Engineer: The target is a STAS-like domain-containing protein from Pseudomonadaceae, possibly just one domain of it, and the binder is an 87-residue minibinder.

Target: MTKPFTIQVADFSDIPHGRNDLDGPANGLRFRKDRLLPALAEHEYILVDFEGVKGCGSSFADESFAGLVLYEGFSKEEVLRRITYKYRYQSVIKNIYKYIEEAEEKLRKDSSQE

Starting binder: SREARRREKIARIMEEVEGQLGKPLTDEQSDFVLDFIKAQFAADEDVDTSEYLAKARKVFPGTDEEELEGILDMIPGFVRVYKKQLQ

This is the structural model for those sequences.
């Protein structure tokens, strides 16, 4: 495995929060579009490093990472394979994995209800 | 009004806490979190979390201490952002 490309979340914000610009500029949609997607286009493996982040909102994490599955056409398996996370609060990382799983389940349910 | 907008921001912080825990808060847990949020809104500096952490262990007996620390560390950051937006 080659060394992953590192995204320093604190360079984006030390308190990332919210889903979109209605919540403020440090939101998950912006992080996904401006940082995650360009990095994924140029690198096979990404490390998302939360060093220096004072707190990470659940809405931010959901929109940023589960949004790859819900809105950008990634599978859960691809996201889990290509992106790893570093943060002192492991529960935040566990929630990111939970949101990604829930996003895939939501897509299955939405397809079934058509 | 500013008071109504402040109440709205407090409610949004409560939603983020529920999001971190993955489940709705009990009444006792809500009262605890709300008390900490209001204390932080009233303070000029970040509130010392050590006394709140000790109480949180009793109010959230099934939640890992590291997760509680993360939640309590997150709240002052949100309050700081929302205080700026309310100005």
């Amino acid at each position: 495995m080659t060394k992953p490309f590192t995204i320093q979340v604190a360079d984006f914000s030390d308190i990332p929060h919210g889903r979109n610009d209605l919540d403020g500029p440090a939101n998950g949609l912006r992080f996904r579009k401006d940082r995650l997607l360009p990095a994924l286009a140029e690198h096979e493996y990404i490390l998302v490093d939360f060093e220096g982040v004072k707190g990470c909102g659940s809405s931010f994490a959901d929109e940023s990472f589960a949004g790859l599955v819900l809105y950008e056409g990634f599978s859960k398996e691809e996201v889990l394979r290509r992106i790893t996370y570093k943060y002192r609060y492991q529960s935040v990382i566990k929630n990111i994995y939970k949101y990604i799983e829930e996003a895939e389940e939501k897509l299955r349910k939405d397809s079934s209800q058509e | 009004s500013r008071e109504a907008r402040r109440r709205e921001k407090i409610a949004r912080i409560m939603e983020e806490v529920e999001g971190q825990l993955g489940k709705p808060l009990t009444d006792e847990q809500s009262d605890f979190v709300l008390d900490f949020i209001k204390a932080q809104f009233a303070a000029d500096e970040d509130v010392d979390t050590s006394e709140y952490l000790a109480k949180a262990r009793k109010v959230f007996p099934g939640t890992d201490e590291e997760e509680l620390e993360g939640i309590l560390d997150m709240i002052p950051g949100f309050v700081r952002v929302y205080k700026k937006q309310l100005q």

Where do they meet?

Analyst: The site is mostly target loops, including I15, H17, G55 to G57, R88 and Y89, along with helical residues such as D23, S58, S59, S91 and N95. The binder reaches it with helices 1 and 4. All the structures and effects here are computed predictions, and none is confirmed by experiment.

Engineer: Each variant is built on the incumbent, the best design so far, and compared with it. What does E69→A do in binder helix 4, where the glutamate only grazes target Y89?

Analyst: Predicted affinity is about the same, so the starting design stays. Alanine also grazes Y89, while binder M74 loses its packing on target G55. The glutamate seems to contribute little in this pose.

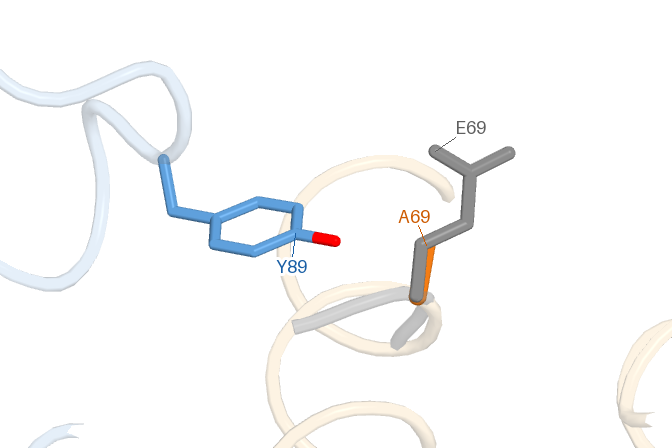
E69→A beside target Y89, with the old side chain gray, the new one orange and target residues blue. Dashes in these pictures mark polar contacts in a single prediction; the text follows the consensus of the predictions, so the two can differ.

Engineer: In helix 1, E16 hydrogen-bonds to the side chains and backbones of target S58 and S59. What about E16→V?

Analyst: The variant is far less likely to bind, by the model, and yields no reliable pose. A carboxylate suits serine hydroxyls and backbone amides, whereas valine's short, nonpolar side chain cannot hydrogen-bond. That probably removes an anchor.

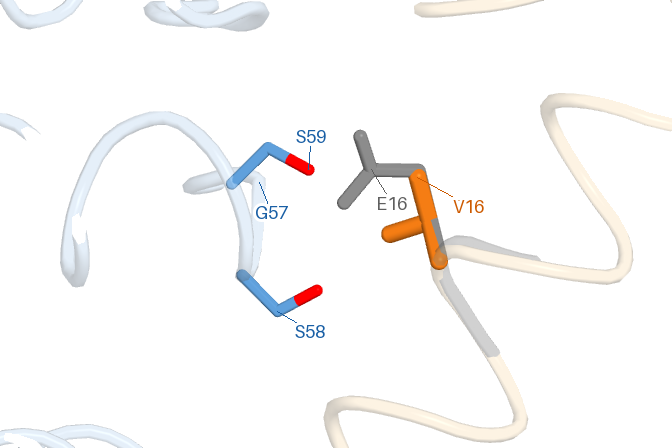
E16→V overlaid on the incumbent's pose, with target G57, S58 and S59.

Engineer: E67 in helix 4 rests against target S91. How does E67→G fare?

Analyst: It performs about equally in silico and is not kept. Glycine makes no lasting target contact. Elsewhere, binder R80 gains a salt bridge to target D14, and binder E16 loses its bonds to S59. Either the S91 contact matters little or these changes offset each other.

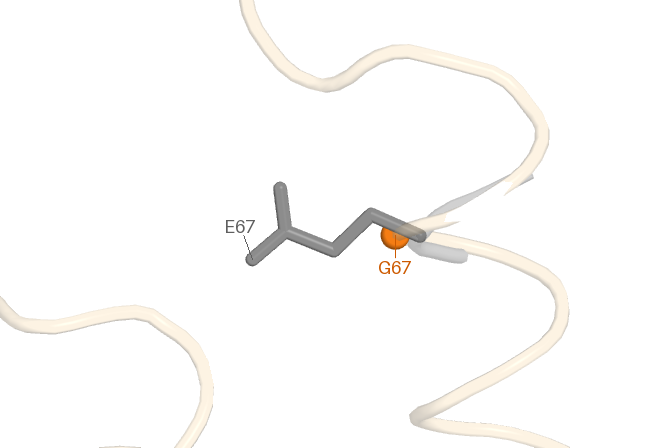
E67→G, with the old binder overlaid on the new pose and no target residue near enough to draw.

Engineer: Back at E69, with its light touch on target Y89, what happens with E69→Q?

Analyst: This is expected to be a weaker binder. Glutamine holds no steady contact with the target. Losing the charge is an insufficient explanation, since alanine is tolerated, and the contacts offer no clear alternative.

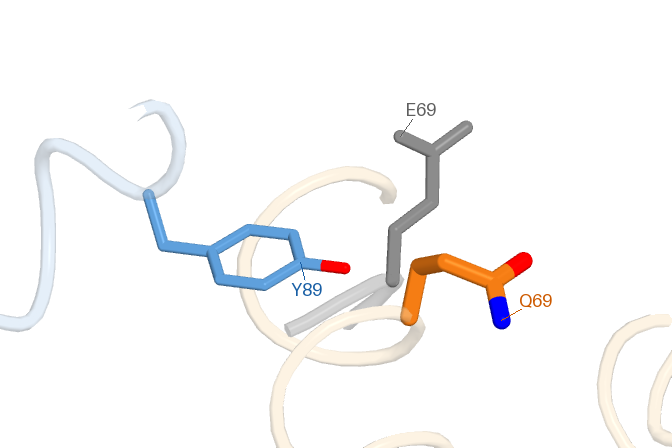
E69→Q near target Y89.

Engineer: E66, also in helix 4, packs against target Y89 and hydrogen-bonds to the Q90 backbone. And E66→Y?

Analyst: Predicted affinity decreases sharply, and the complex cannot be placed with confidence. A large, rigid ring may not fit beside the target's R88 to S91 stretch, though without a dependable pose that is only an inference.

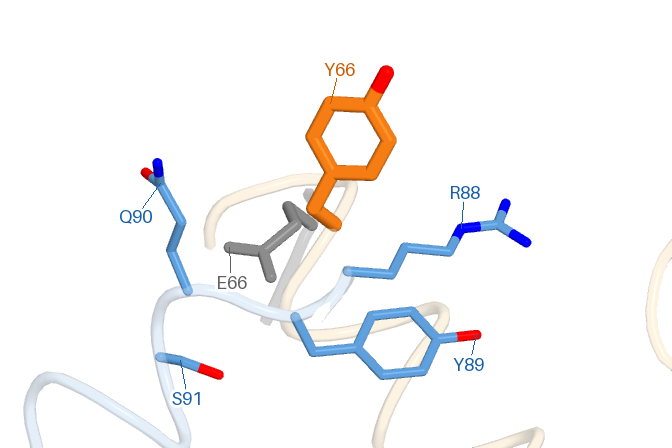
E66→Y with target R88, Y89, Q90 and S91.

Engineer: R12 in helix 1 forms a salt bridge with target D23. What comes of R12→N?

Analyst: The variant underperforms in silico. Asparagine has no persistent target contact, probably because it lacks both the reach and the positive charge that pair arginine with the aspartate.

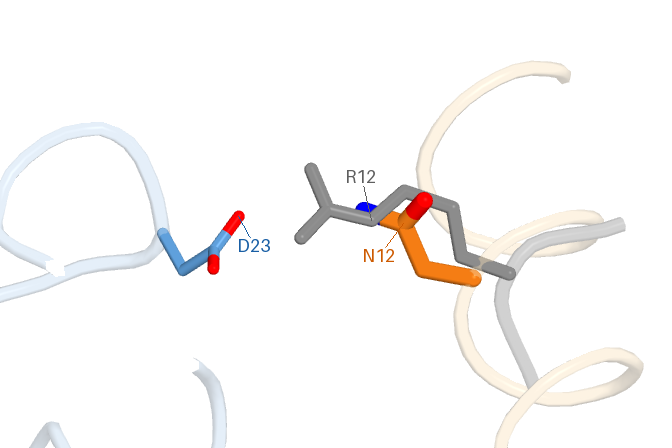
R12→N near target D23.

Engineer: F78→S changes a helix 4 residue that lies against target H17 and G57. What is the result?

Analyst: It is expected to be a much weaker binder, with no trustworthy pose. Glycine leaves the target backbone exposed for a flat ring to cover, and histidine offers another packing surface. Small, polar serine presumably leaves that space unfilled.

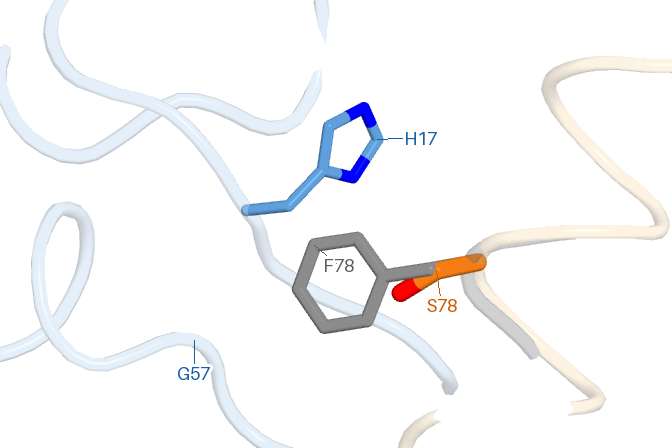
F78→S overlaid on the incumbent's pose, with target H17 and G57.

Engineer: What about E69→D, shortening the acid that brushes target Y89?

Analyst: Predicted affinity is essentially unchanged, and the incumbent stays. Aspartate brushes Y89 too, so side-chain length seems unimportant for so marginal a contact.

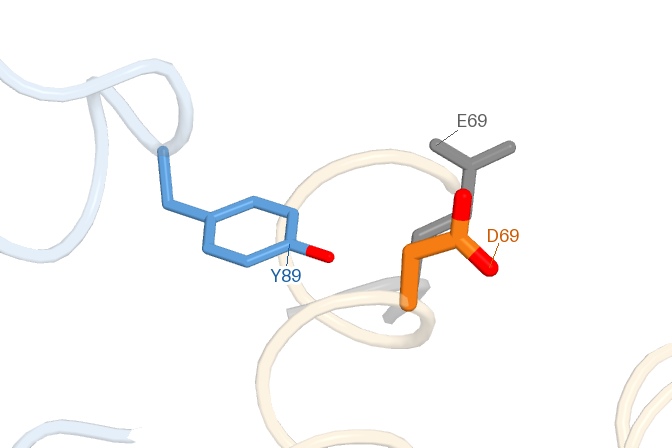
E69→D beside target Y89.

Engineer: E16→K reverses the charge on the residue bonded to target S58 and S59. Where does that lead?

Analyst: The variant underperforms badly in silico, and no convincing pose emerges. Lysine is long and polar, but it donates hydrogen bonds and cannot accept them. Together with the valine result, this suggests that the serine patch needs an acceptor.

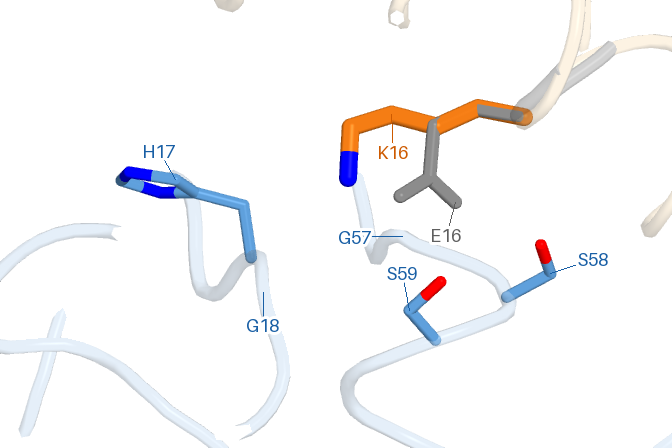
E16→K overlaid on the incumbent's pose, with target H17, G18, G57, S58 and S59.

Engineer: Q20 in helix 1 hydrogen-bonds to the target's C56 backbone, packs on S58, and bonds to N95 through both side chain and backbone. What does Q20→F do?

Analyst: Predicted affinity increases greatly, and this variant becomes the incumbent. Phenylalanine packs against target Y89 and V92, and its backbone hydrogen-bonds to S91. Burying a ring against those aromatic and aliphatic surfaces probably outweighs glutamine's polar bonds.

The surrounding contacts shift too. The binder's G19 backbone gains a hydrogen bond to target N95, and binder E66 and E69 both form salt bridges with target R88. Meanwhile, binder R12 loses its bridge to D23, and E16 its bonds to S59.

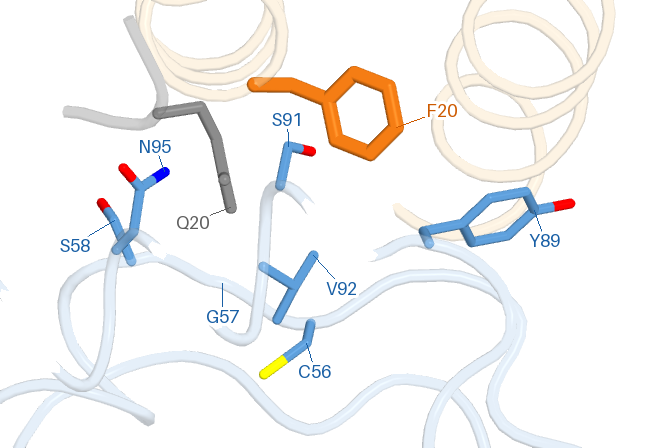
Q20→F with target C56, G57, S58, Y89, S91, V92 and N95.

Engineer: With F20 in place, M74 in helix 4 only skims target I15, K54 and G55. How about M74→L?

Analyst: It is less likely to bind, by the model. Leucine packs on G55, and binder D73 and F78 gain packing on target Y89 and H17, respectively. But binder F20 loses its backbone bond to S91, E66 its bridge to R88, and Q85 a hydrogen bond to the target's D23 backbone. Branched leucine may nudge the helix where flexible methionine adapts.

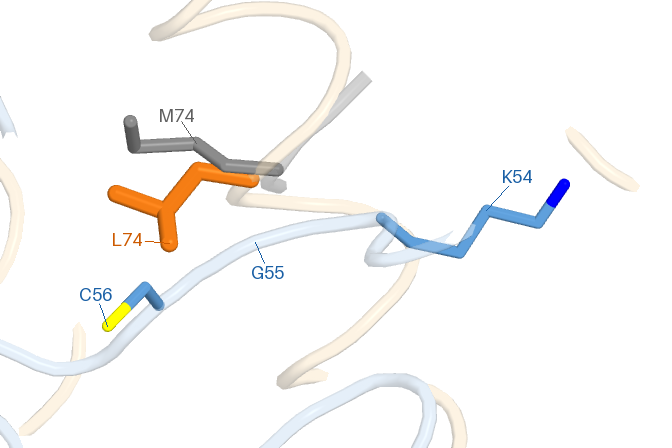
M74→L with target K54, G55 and C56.

Engineer: E66 now bridges to target R88 and packs against Y89. What happens with E66→I?

Analyst: It outperforms the incumbent in silico and replaces it. Isoleucine gives up the salt bridge but keeps the Y89 packing. A compact hydrophobic group may suit that ring better than a carboxylate, particularly with binder E69 still pairing with R88. Tyrosine's poor result could reflect its bulk, although that variant also lacks F20.

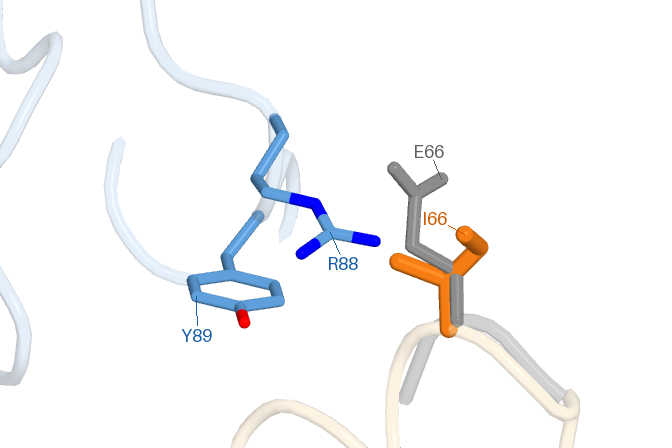
E66→I with target R88 and Y89.

Engineer: The incumbent now carries Q20→F/E66→I. Its D73, in helix 4, hydrogen-bonds to target Y89. And D73→N?

Analyst: The variant is about as likely to bind, by the model, so aspartate stays. Asparagine preserves the hydrogen bond, which suggests that the tyrosine's partner need not be charged.

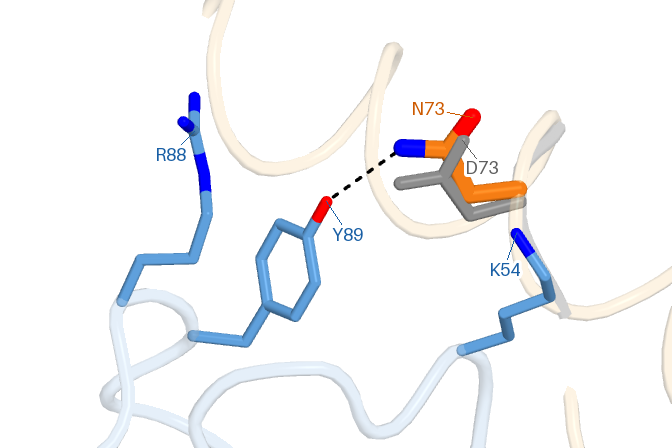
D73→N with target K54, R88 and Y89.

Engineer: G77→S adds a side chain where helix 4 just brushes target I15. How does it do?

Analyst: Predicted affinity decreases. Serine packs against target I15 and K54, but binder R80 loses the salt bridge it has to target D14 in the incumbent. Glycine may allow a close approach that even a small side chain disturbs.

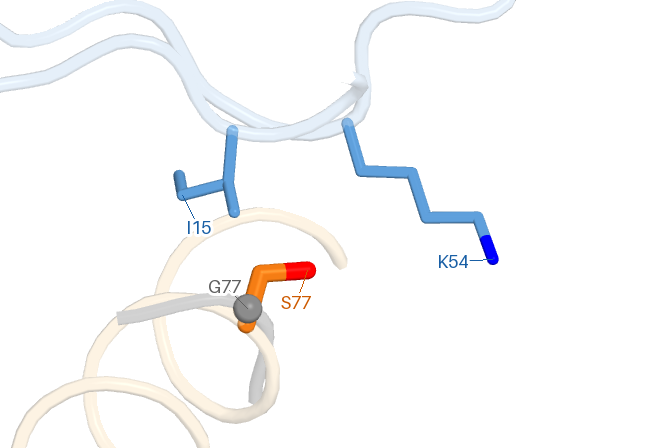
G77→S with target I15 and K54.

Engineer: What does E69→M do, now that E69 has a salt bridge to target R88?

Analyst: It is expected to bind about as well, and the glutamate is retained. Methionine loses the bridge and only grazes Y89. That ion pair therefore looks dispensable, perhaps because water competes for it.

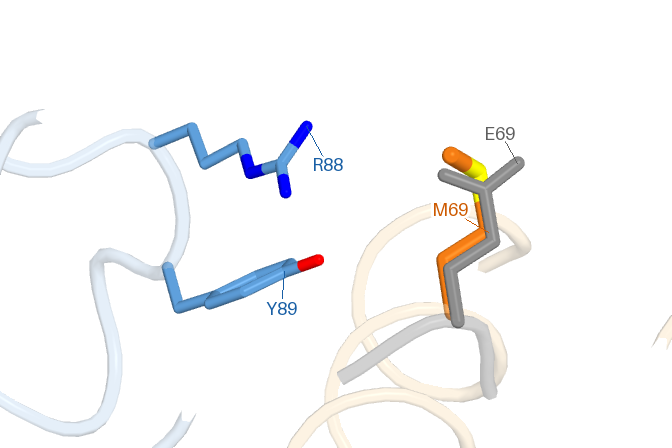
E69→M with target R88 and Y89.

Engineer: Q29 in helix 2 has no steady target contact. What is the effect of Q29→E?

Analyst: The variant is roughly level with the incumbent in silico and is not adopted. Glutamate makes no lasting contact either, so the added charge is probably too remote to matter.

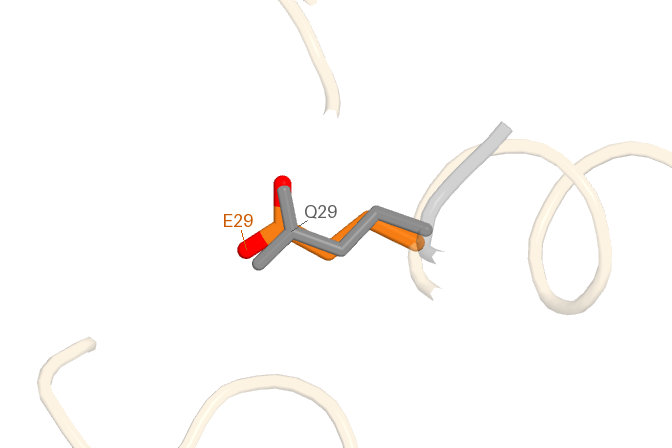
Q29→E, with no target residue close enough to draw.

Engineer: G19 in helix 1 hydrogen-bonds through its backbone to target N95. What about G19→A?

Analyst: This is expected to be a stronger binder, and it becomes the incumbent. The backbone bond persists and no new contact appears, so the contacts don't explain the gain. Alanine favors helices more than glycine does and may steady the segment carrying binder E16 and F20.

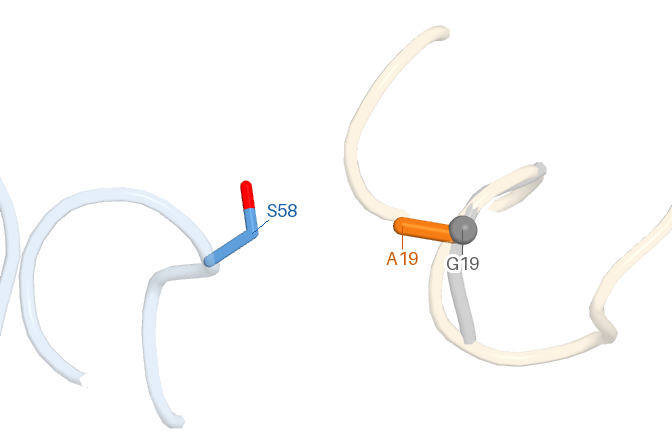
G19→A near target S58.

Engineer: Binder A54, in helix 3, makes no sustained contact with the target. How does A54→K compare?

Analyst: Predicted affinity hardly moves, so alanine remains. The lysine finds no steady target partner despite its length, consistent with a position outside the interface.

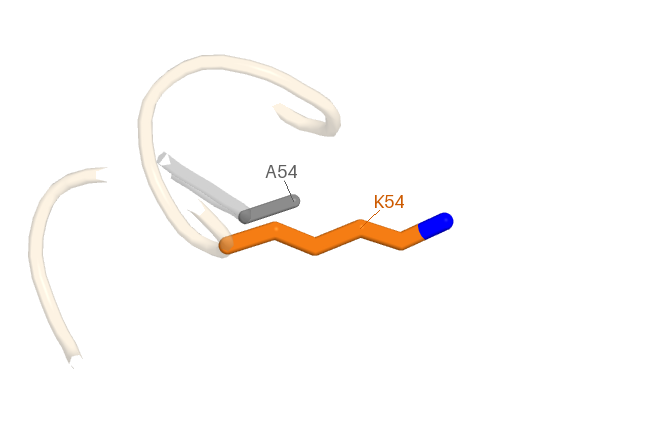
A54→K in the binder, with no target residue within drawing range.

Engineer: And R6→L, early in helix 1, where the arginine has no stable target contact?

Analyst: The variant is about equally likely to bind, by the model, and is not carried forward. Leucine doesn't engage the target either, which probably explains why exchanging charge for hydrophobicity matters so little.

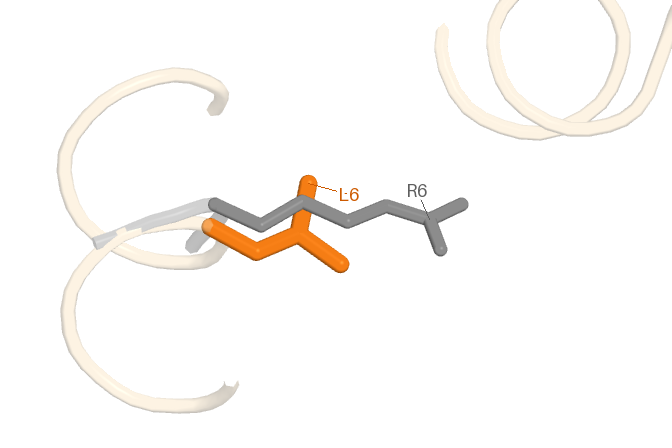
R6→L, with no target residue near enough to show.

Engineer: Which design comes out best overall?

Analyst: The one carrying G19→A/Q20→F/E66→I. It far outperforms the starting design in silico, and its interface is predicted with confidence.

Final binder: SREARRREKIARIMEEVEAFLGKPLTDEQSDFVLDFIKAQFAADEDVDTSEYLAKARKVFPGTDEIELEGILDMIPGFVRVYKKQLQ

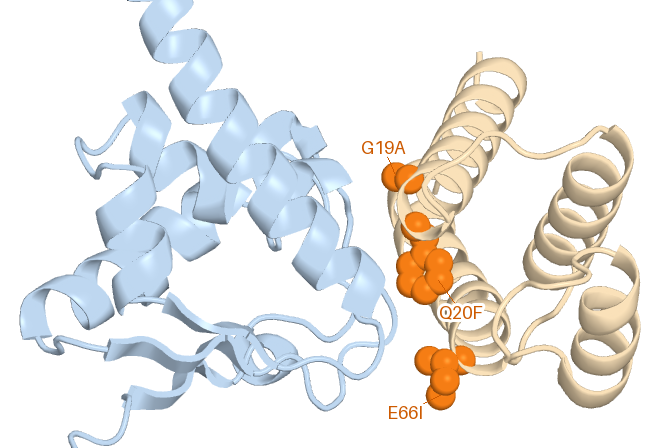
The final complex, with the target pale blue, the binder pale orange and the side chains that differ from the start as orange spheres.

Engineer: So what does this target want from a binder?

Analyst: The predictions favor hydrophobic packing around target Y89, with an aromatic ring at binder position 20 that also reaches V92, and a compact nonpolar side chain at 66. They favor a hydrogen-bond acceptor, glutamate, at binder 16 against target S58, and a ring at 78 over target G57 and I15. Alanine is preferred to glycine at binder 19, whose backbone bonds to N95, while aspartate or asparagine serves at 73 as Y89's polar partner.

Binder R80, V81 and Q85 complete the interface at target D14, I15, H17 and D23, though no variant tests them. The binder's E69 salt bridge appears optional, and the mutations at 6, 29 and 54 make little difference.

In the starting design, the predictions disfavor valine or lysine at binder 16, serine at 78, tyrosine at 66, asparagine at 12 and glutamine at 69. With F20 present, they disfavor leucine at 74 and serine at 77, where new packing comes with the loss of polar contacts elsewhere.